A binder for this site has to cover a patch of exposed cysteine, proline and aromatic side chains while also satisfying the serines, backbone groups and lysines around it. Burying the greasy part pays only if the polar groups are not stripped of water and left without partners. The target is a bacterial HMA domain-containing protein, and the design is a helical minibinder of 94 residues. Nothing here was measured: all structures and outcomes are computational predictions.

Target: MAAPITYRLHVDGLSCPFCAYGLEKKLGEVDGVQSLETNIKDGTVTVTMKDGAPLSEVSAKQAVKAAGFSLRKLEPVQSAPAGQTK

Starting binder: FIKKAKKFLKKVLKDKDITLEKYLDKVADFMEDNRDEMDDLVEENGLEDAIEKMGKKMAKVAKEKKGEEYVKEAAKVQSDMLDEMEDIVEKKNS

Structure prediction before any mutation:
């Protein structure tokens, strides 16, 4: 089993509550998505994939487009989502 | 819920000194506080198409405007789309 892979999606126009909700709903429909976390302040969505399932750029672009936005960048995130002592 | 969202946007528009960062903070707080209510509203009233349209308009504004101009135009787009969503909700409830 591989550790869950986390991706950061940079999305243009992610600055309203309904827009973020719509994007989360579309991204959650992508097969393999374990969890989502929208960061309005950064205009990003952090997507955690199930056990080693990769998030393809094509799938990410399609889901973002379906929500009405444009995917600016897809980047993998290593250890960044790991829980740190507060 | 729509009335709460309109009040939120009215407050944003009244703040002449609002920065992009402050606007985004307020949006994040609003979304976090109202996520379940938004989900219920969208599902009960079939608002997915309106949200998709809003997203397209917001993405266009993000390409054309920066900083404070973006905040003002984004608030206007959201206000217009909330009026449309309110009309949809009224049709379902009448």
């Amino acid at each position: 089993m591989a550790a869950p892979i986390t991706y950061r999606l940079h999305v243009d126009g992610l600055s309203c509550p309904f827009c973020a909700y719509g994007l989360e709903k579309k991204l959650g429909e992508v097969d393999g998505v374990q969890s989502l976390e929208t960061n309005i302040k950064d205009g990003t969505v952090t997507v955690t994939m199930k056990d080693g399932a990769p998030l393809s750029e094509v799938s990410a672009k399609q889901a973002v487009k379906a929500a009405g936005f444009s995917l600016r960048k897809l980047e993998p995130v290593q250890s960044a989502p790991a829980g740190q002592t507060k | 819920f729509i009335k709460k969202a309109k009040k939120f946007l009215k407050k944003v528009l009244k703040d002449k000194d609002i920065t992009l960062e402050k606007y985004l903070d307020k949006v994040a707080d609003f979304m976090e506080d109202n996520r379940d209510e938004m989900d219920d509203l969208v599902e009960e009233n079939g608002l997915e198409d309106a949200i998709e349209k809003m997203g397209k308009k917001m993405a266009k504004v993000a390409k054309e405007k920066k900083g404070e101009e973006y905040v003002k135009e984004a608030a206007k787009v959201q206000s217009d789309m909330l009026d449309e969503m309110e009309d949809i909700v009224e049709k379902k409830n009448s």

In the starting model, binder helix 2 lies across target P17, Y21 and I40. Helix 3 runs past target C16 and C19 to the loop holding G68 and F69, and helix 4 reaches target S15, C16 and F18. A script picks the substitutions, which are always in the binder. Each mutant is made from, and compared with, the best design so far, called the parent.

Does D39P+I51A+Y70F improve predicted recognition of the target? No, it is about the same, and the parent stays. Proline in helix 2 gives up a hydrogen bond to target Y21, and phenylalanine in helix 4 gives up another to target S15. In helix 3, alanine still touches target F18 and Y21. Neither hydrogen bond seems essential.

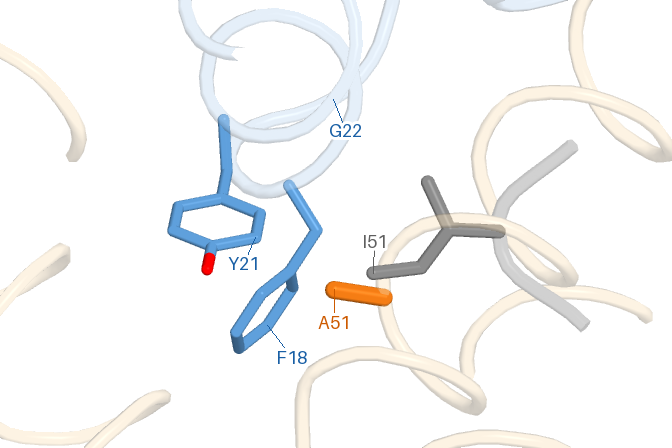
I51A beside target F18, Y21 and G22, with the old side chain in gray, the new one in orange and target residues in blue. Only one of the repeated predictions is pictured each time, with dashes for its possible hydrogen bonds; the discussion ignores those that don't recur across predictions.

Suppose we are thinking of ordering Y23F+D39N: should we expect better or worse binding? Neither; the prediction hardly moves. Without its hydroxyl, binder residue 23 loses its hydrogen bond to the backbone of target S15, though binder Q78 forms one, which may compensate. The asparagine rests against target Y21 without the aspartate's hydrogen bond.

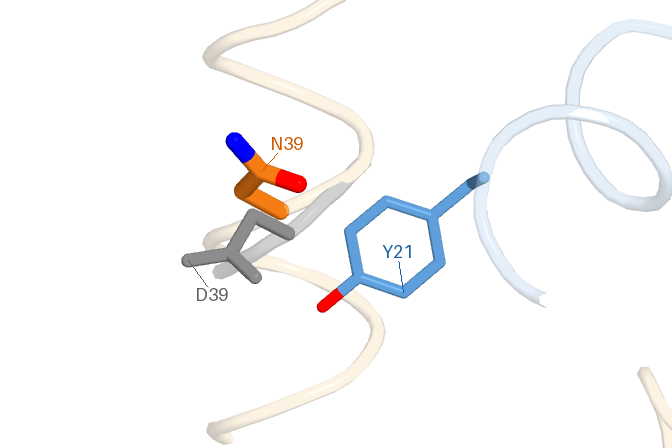
D39N next to target Y21.

Is D39E+E48D+E52A predicted to bind more tightly than the parent? No, about as tightly. The shorter acid at binder position 48 keeps its salt bridge with target K25, and position 52 only grazes the target before and after. The hydrogen bond to target Y21 passes from binder residue 39 to E43, leaving much the same chemistry.

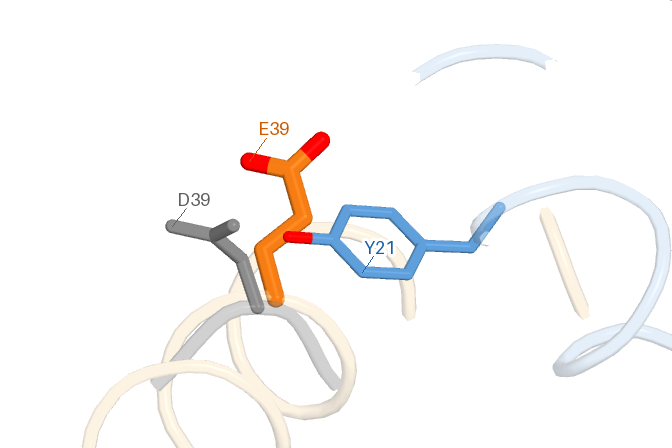
D39E alongside target Y21.

If the budget covers only predicted improvements, does L41E+E48Y qualify? It doesn't; modelled binding is flat. Binder residue 41 loses its faint contact with target F18. At position 48, a salt bridge to target K25 gives way to a tyrosine lying against target Y21, possibly an even trade.

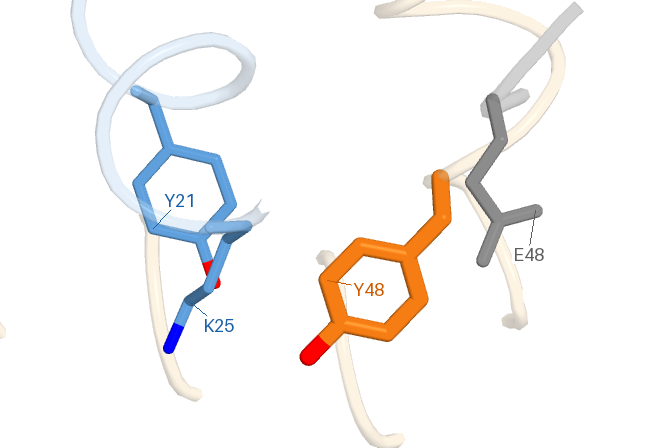
E48Y with target Y21 and K25.

Does M31L+A59E make the binder less sticky in the model? No, it is predicted to be stickier, and this mutant becomes the parent. In helix 2, leucine keeps the methionine's contacts with target A20 and I40 and trades P17 for Y21 and T38. In helix 3, alanine could only lean on target F69, whereas glutamate also hydrogen-bonds to the side chain and backbone of target S70. Pairing with that polar loop is a plausible source of the gain, but the leucine may share the credit.

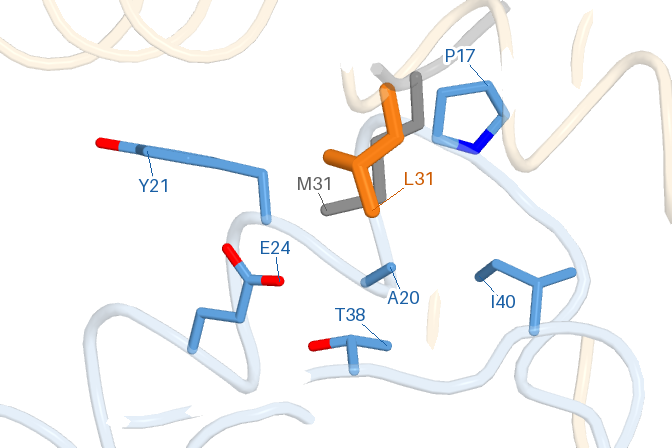
M31L among target P17, A20, Y21, T38 and I40.

Which way does predicted binding move with D39E+G55A? It stays level, so neither substitution is kept. The glycine in helix 3 only skims the target, while alanine's methyl group settles against target C19, G68 and F69. Meanwhile, binder residue 39 loses its hydrogen bond to target Y21 and the salt bridge it makes to target K25 in this parent. The effects may cancel, or both may be small.

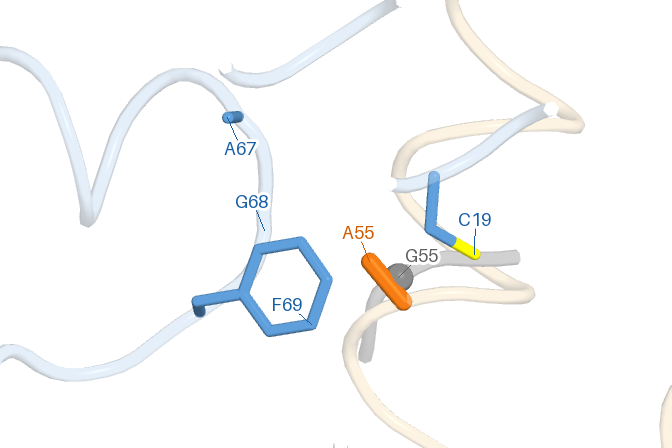
G55A facing target C19, A67, G68 and F69.

Does V27L+M58Y give better modelled recognition? No, it is predicted to be far worse, and the binder can no longer be placed reliably. In the parent, V27 fits against target S15, C16, P17 and I40, and M58 covers target C16 and C19. Both replacements are bulkier, so crowding near the cysteines is a reasonable guess, though either could be responsible.

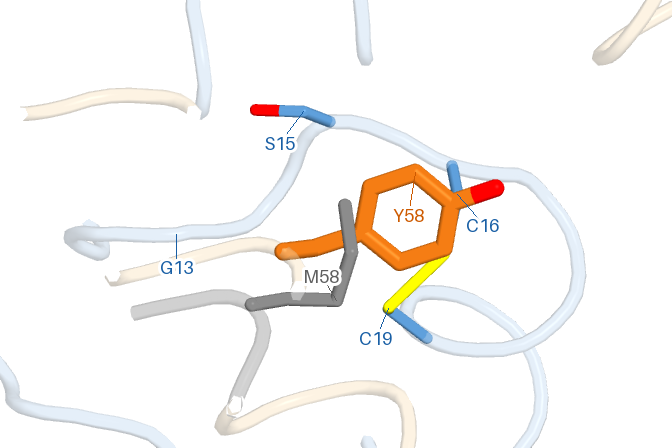
M58Y near target G13, S15, C16 and C19.

Would an order for D25L+E59Q buy a better or a worse binder? Worse; predicted binding drops. Leucine still touches target K41 but cannot form the aspartate's salt bridge. Glutamine keeps a hydrogen bond to the side chain of target S70 and reaches target D12, but loses the bond to the S70 backbone. Each substitution removes a negative charge, and their costs cannot be separated here.

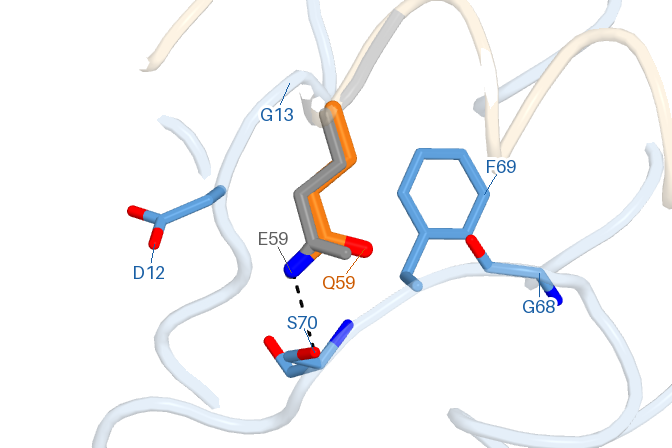
E59Q beside target D12, F69 and S70.

Is I51W+Y70T expected to hold the target more tightly? No, far less tightly, with no dependable model of the complex. The parent's I51 sits against target F18, where tryptophan may simply be too large. Threonine is probably too short to copy the tyrosine's hydrogen bond to target S15, but that bond was lost harmlessly before, so suspicion falls more on the tryptophan.

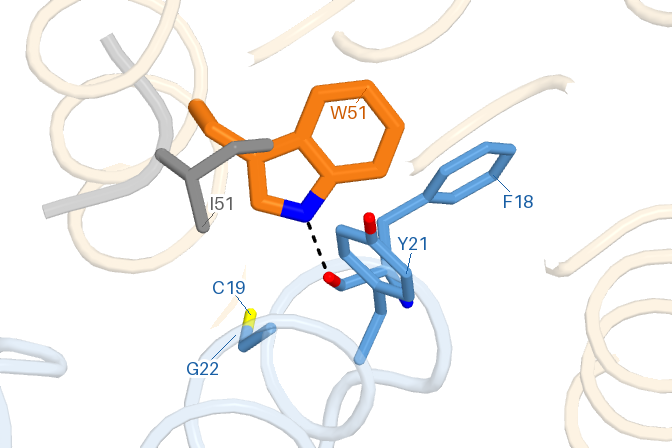
I51W with target F18, C19, Y21 and G22.

Does D25E+E43V+Y70L earn a place on a budget reserved for gains? It doesn't; computed binding is about unchanged. Binder positions 25 and 43 lose their salt bridges to target K41 and K25, respectively, and position 70 lets go of target S15. Exposed polar contacts compete with water, which may be why these seem to be worth little.

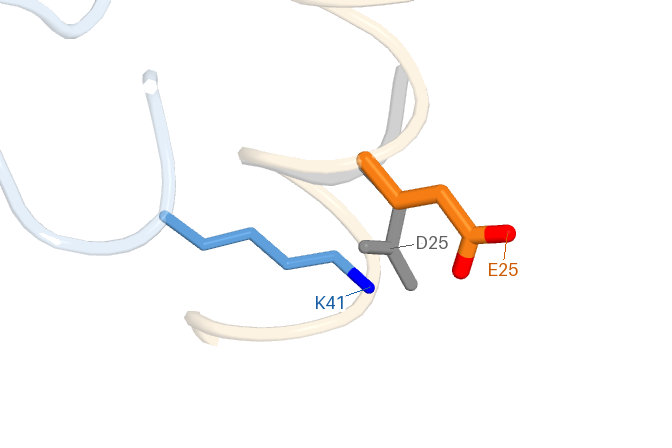
D25E next to target K41.

With V27Y+G55M, does the binder become less sticky? Yes, it is predicted to be much less sticky, and no trustworthy bound arrangement emerges. Tyrosine replaces the compact valine beside target C16 and P17, while methionine puts a long side chain where glycine faces target C19 and G68. The likely problem is lack of room at either or both.

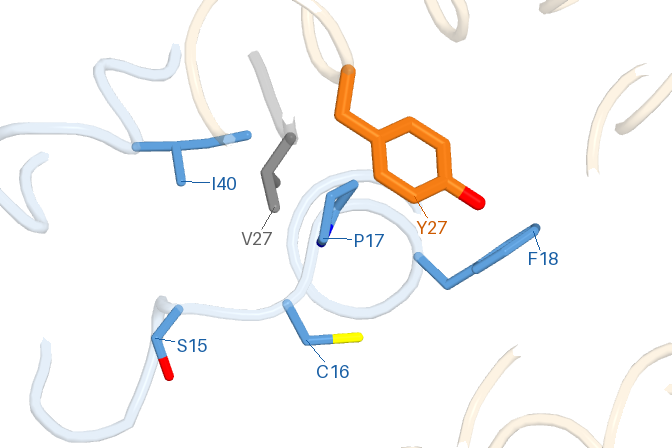
V27Y among target S15, C16, P17, F18 and I40.

Where does E59A+Q78P take predicted binding? Sharply downward, leaving the binder's placement uncertain. Alanine cannot make the glutamate's hydrogen bonds to target S70, but the starting design docked with alanine there. That points toward the proline, which replaces a glutamine touching target C16 and, lacking a backbone amide hydrogen, could distort helix 4.

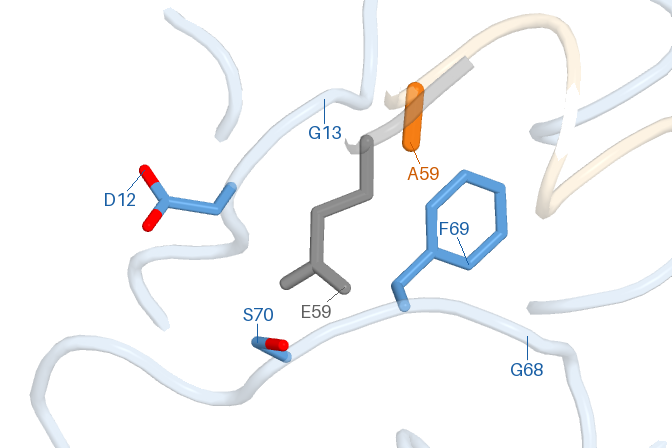
E59A near target D12, G68, F69 and S70.

Does L31E+E52D sharpen recognition of the target? No, predicted recognition worsens. Glutamate at binder position 31 touches target P17 and I40 but loses the leucine's contacts with A20, Y21 and T38, and a charge probably suits this largely nonpolar surface poorly. The shorter acid at position 52 also falls away from target A67, which may add to the loss.

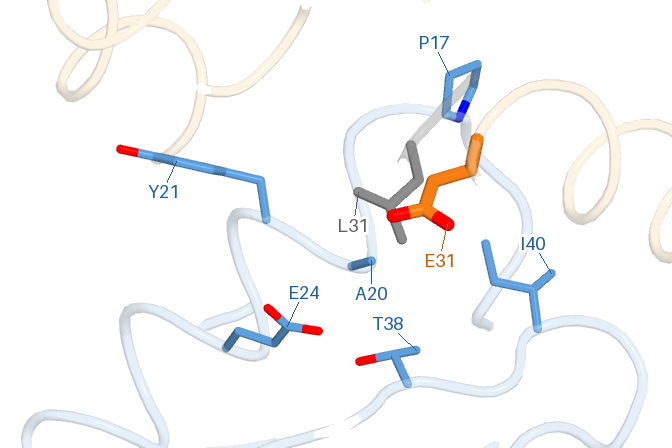
L31E with target P17, A20, Y21, T38 and I40.

If we ordered L24E+E52K+G55A, should it bind better or worse than the parent? Better; predicted binding improves, and this is the new parent. Binder residue 24 leaves target S15 but stays against I40 and K41. Lysine at position 52 spreads over target A66, A67 and G68, where glutamate rested only on A67; a positive charge may suit the free carbonyls at the end of that target helix. Alanine again fills in against target C19, G68 and F69. It brought no net gain alongside D39E, so its own share is uncertain.

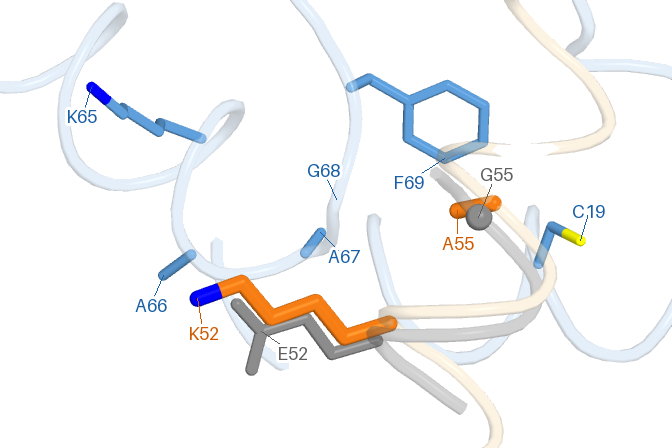
E52K+G55A facing target C19, A66, A67, G68 and F69.

Does F1M+D39E bind more tightly in the model? Yes, more tightly, and both substitutions are carried forward. Methionine at the binder's N terminus only brushes target F18, which phenylalanine lay against. Glutamate stays on target Y21 but loses the aspartate's hydrogen bond to it and the salt bridge to target K25. These contacts do not explain the improvement.

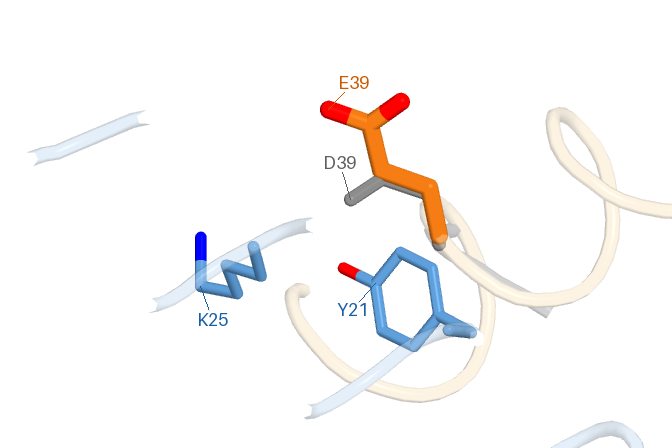
D39E beside target Y21 and K25.

Would E24I+K52N make the cut if only improvements were funded? It wouldn't; predicted binding goes down. Isoleucine keeps contact with target I40 and K41, but nearby binder E21 and D25 lose their salt bridges to that lysine. Asparagine exchanges binder K52's broad contact for a hydrogen bond to the backbone of target A66, which may be a poor bargain. Either substitution could be at fault.

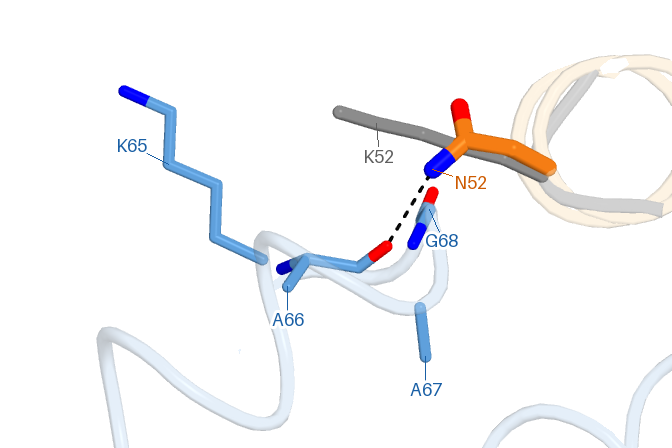
K52N near target K65, A66, A67 and G68.

Does E48D+Y70K+A75V cost the binder any stickiness? No, it is predicted to be about equally sticky, and the parent stays. Aspartate turns a glancing contact with target K25 into a salt bridge, while lysine drops the tyrosine's hydrogen bond to target S15. Binder residue 75 makes no lasting target contact in either form. Once more, these polar contacts seem to matter little.

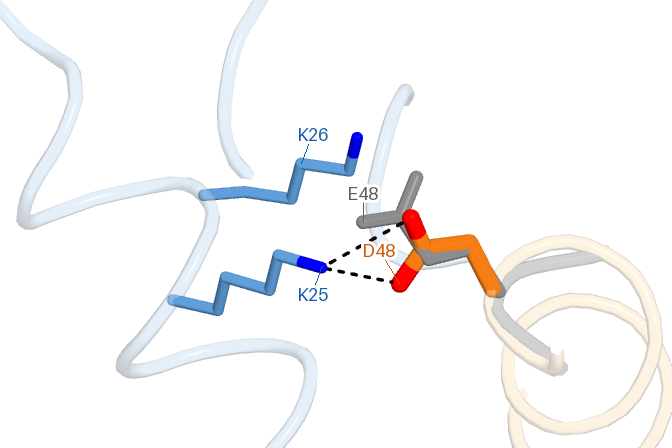
E48D with target K25 and K26.

In which direction does M58L+E59R move computed binding? Downward. Methionine spans target G13, C16 and C19, whereas branched leucine reaches only C16. Arginine finds hydrogen bonds to the backbone of target G68 and F69 but gives up the glutamate's bonds to S70. Thinner cover over the cysteines, the missing S70 bonds, or both could account for the drop.

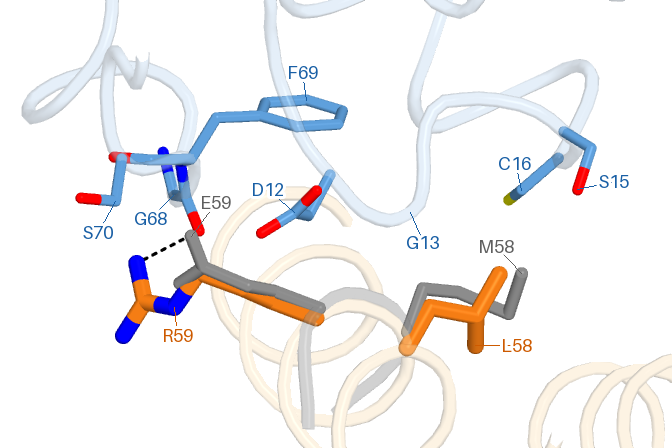
M58L+E59R among target G13, C16, G68, F69 and S70.

Does D25Y+K65Y improve recognition? No, predicted recognition is essentially unaffected. Binder residue 25 loses its contact with target K41, salt bridge included, and binder residue 65 sits in a loop that does not engage the target either way. This tolerance suggests that the earlier cost of D25L+E59Q owed more to the glutamine.

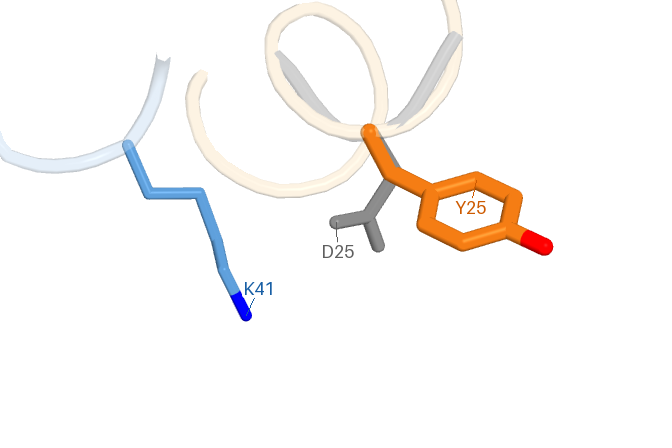
D25Y alongside target K41.

The best design overall is the one produced by F1M+D39E. It carries F1M+L24E+M31L+D39E+E52K+G55A+A59E relative to the start and is predicted to bind far better, with a confidently modelled interface.

Final binder: MIKKAKKFLKKVLKDKDITLEKYEDKVADFLEDNRDEMEDLVEENGLEDAIKKMAKKMEKVAKEKKGEEYVKEAAKVQSDMLDEMEDIVEKKNS

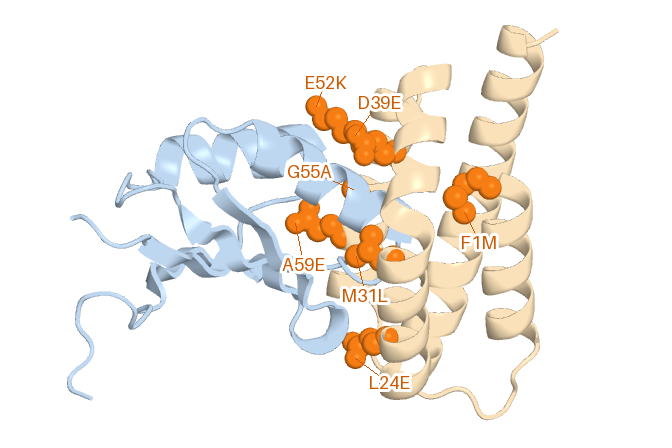
The whole final complex, with the target in pale blue, the binder in pale orange and side chains that differ from the start as orange spheres.

What, then, does this target want? The predictions favor a close nonpolar fit over its stretch from C16 to Y21. Binder V27 and F30 cover target P17, M54 and M58 cover the cysteines, and L31 lies on target A20 and Y21. Binder M38, L41, V42, I51, L82 and M85 surround target F18. Along target A66 to S70, the favored binder has lysine at 52, a small residue at 55, a backbone hydrogen bond from 56 to target G68, and glutamate at 59 to accept hydrogen bonds from target S70. Because substitutions always came in groups, these single-position preferences are inferences.

The predictions are more relaxed about binder positions 25, 39, 43, 48 and 70, where salt bridges and hydrogen bonds can go at little apparent cost. They disfavor mutants that put a charge at 31, replace the acid at 59 or place proline within helix 4. Above all, they favor keeping the center uncrowded, with valine at 27, flexible methionine at 58, nothing bulkier than isoleucine at 51 and nothing larger than alanine at 55.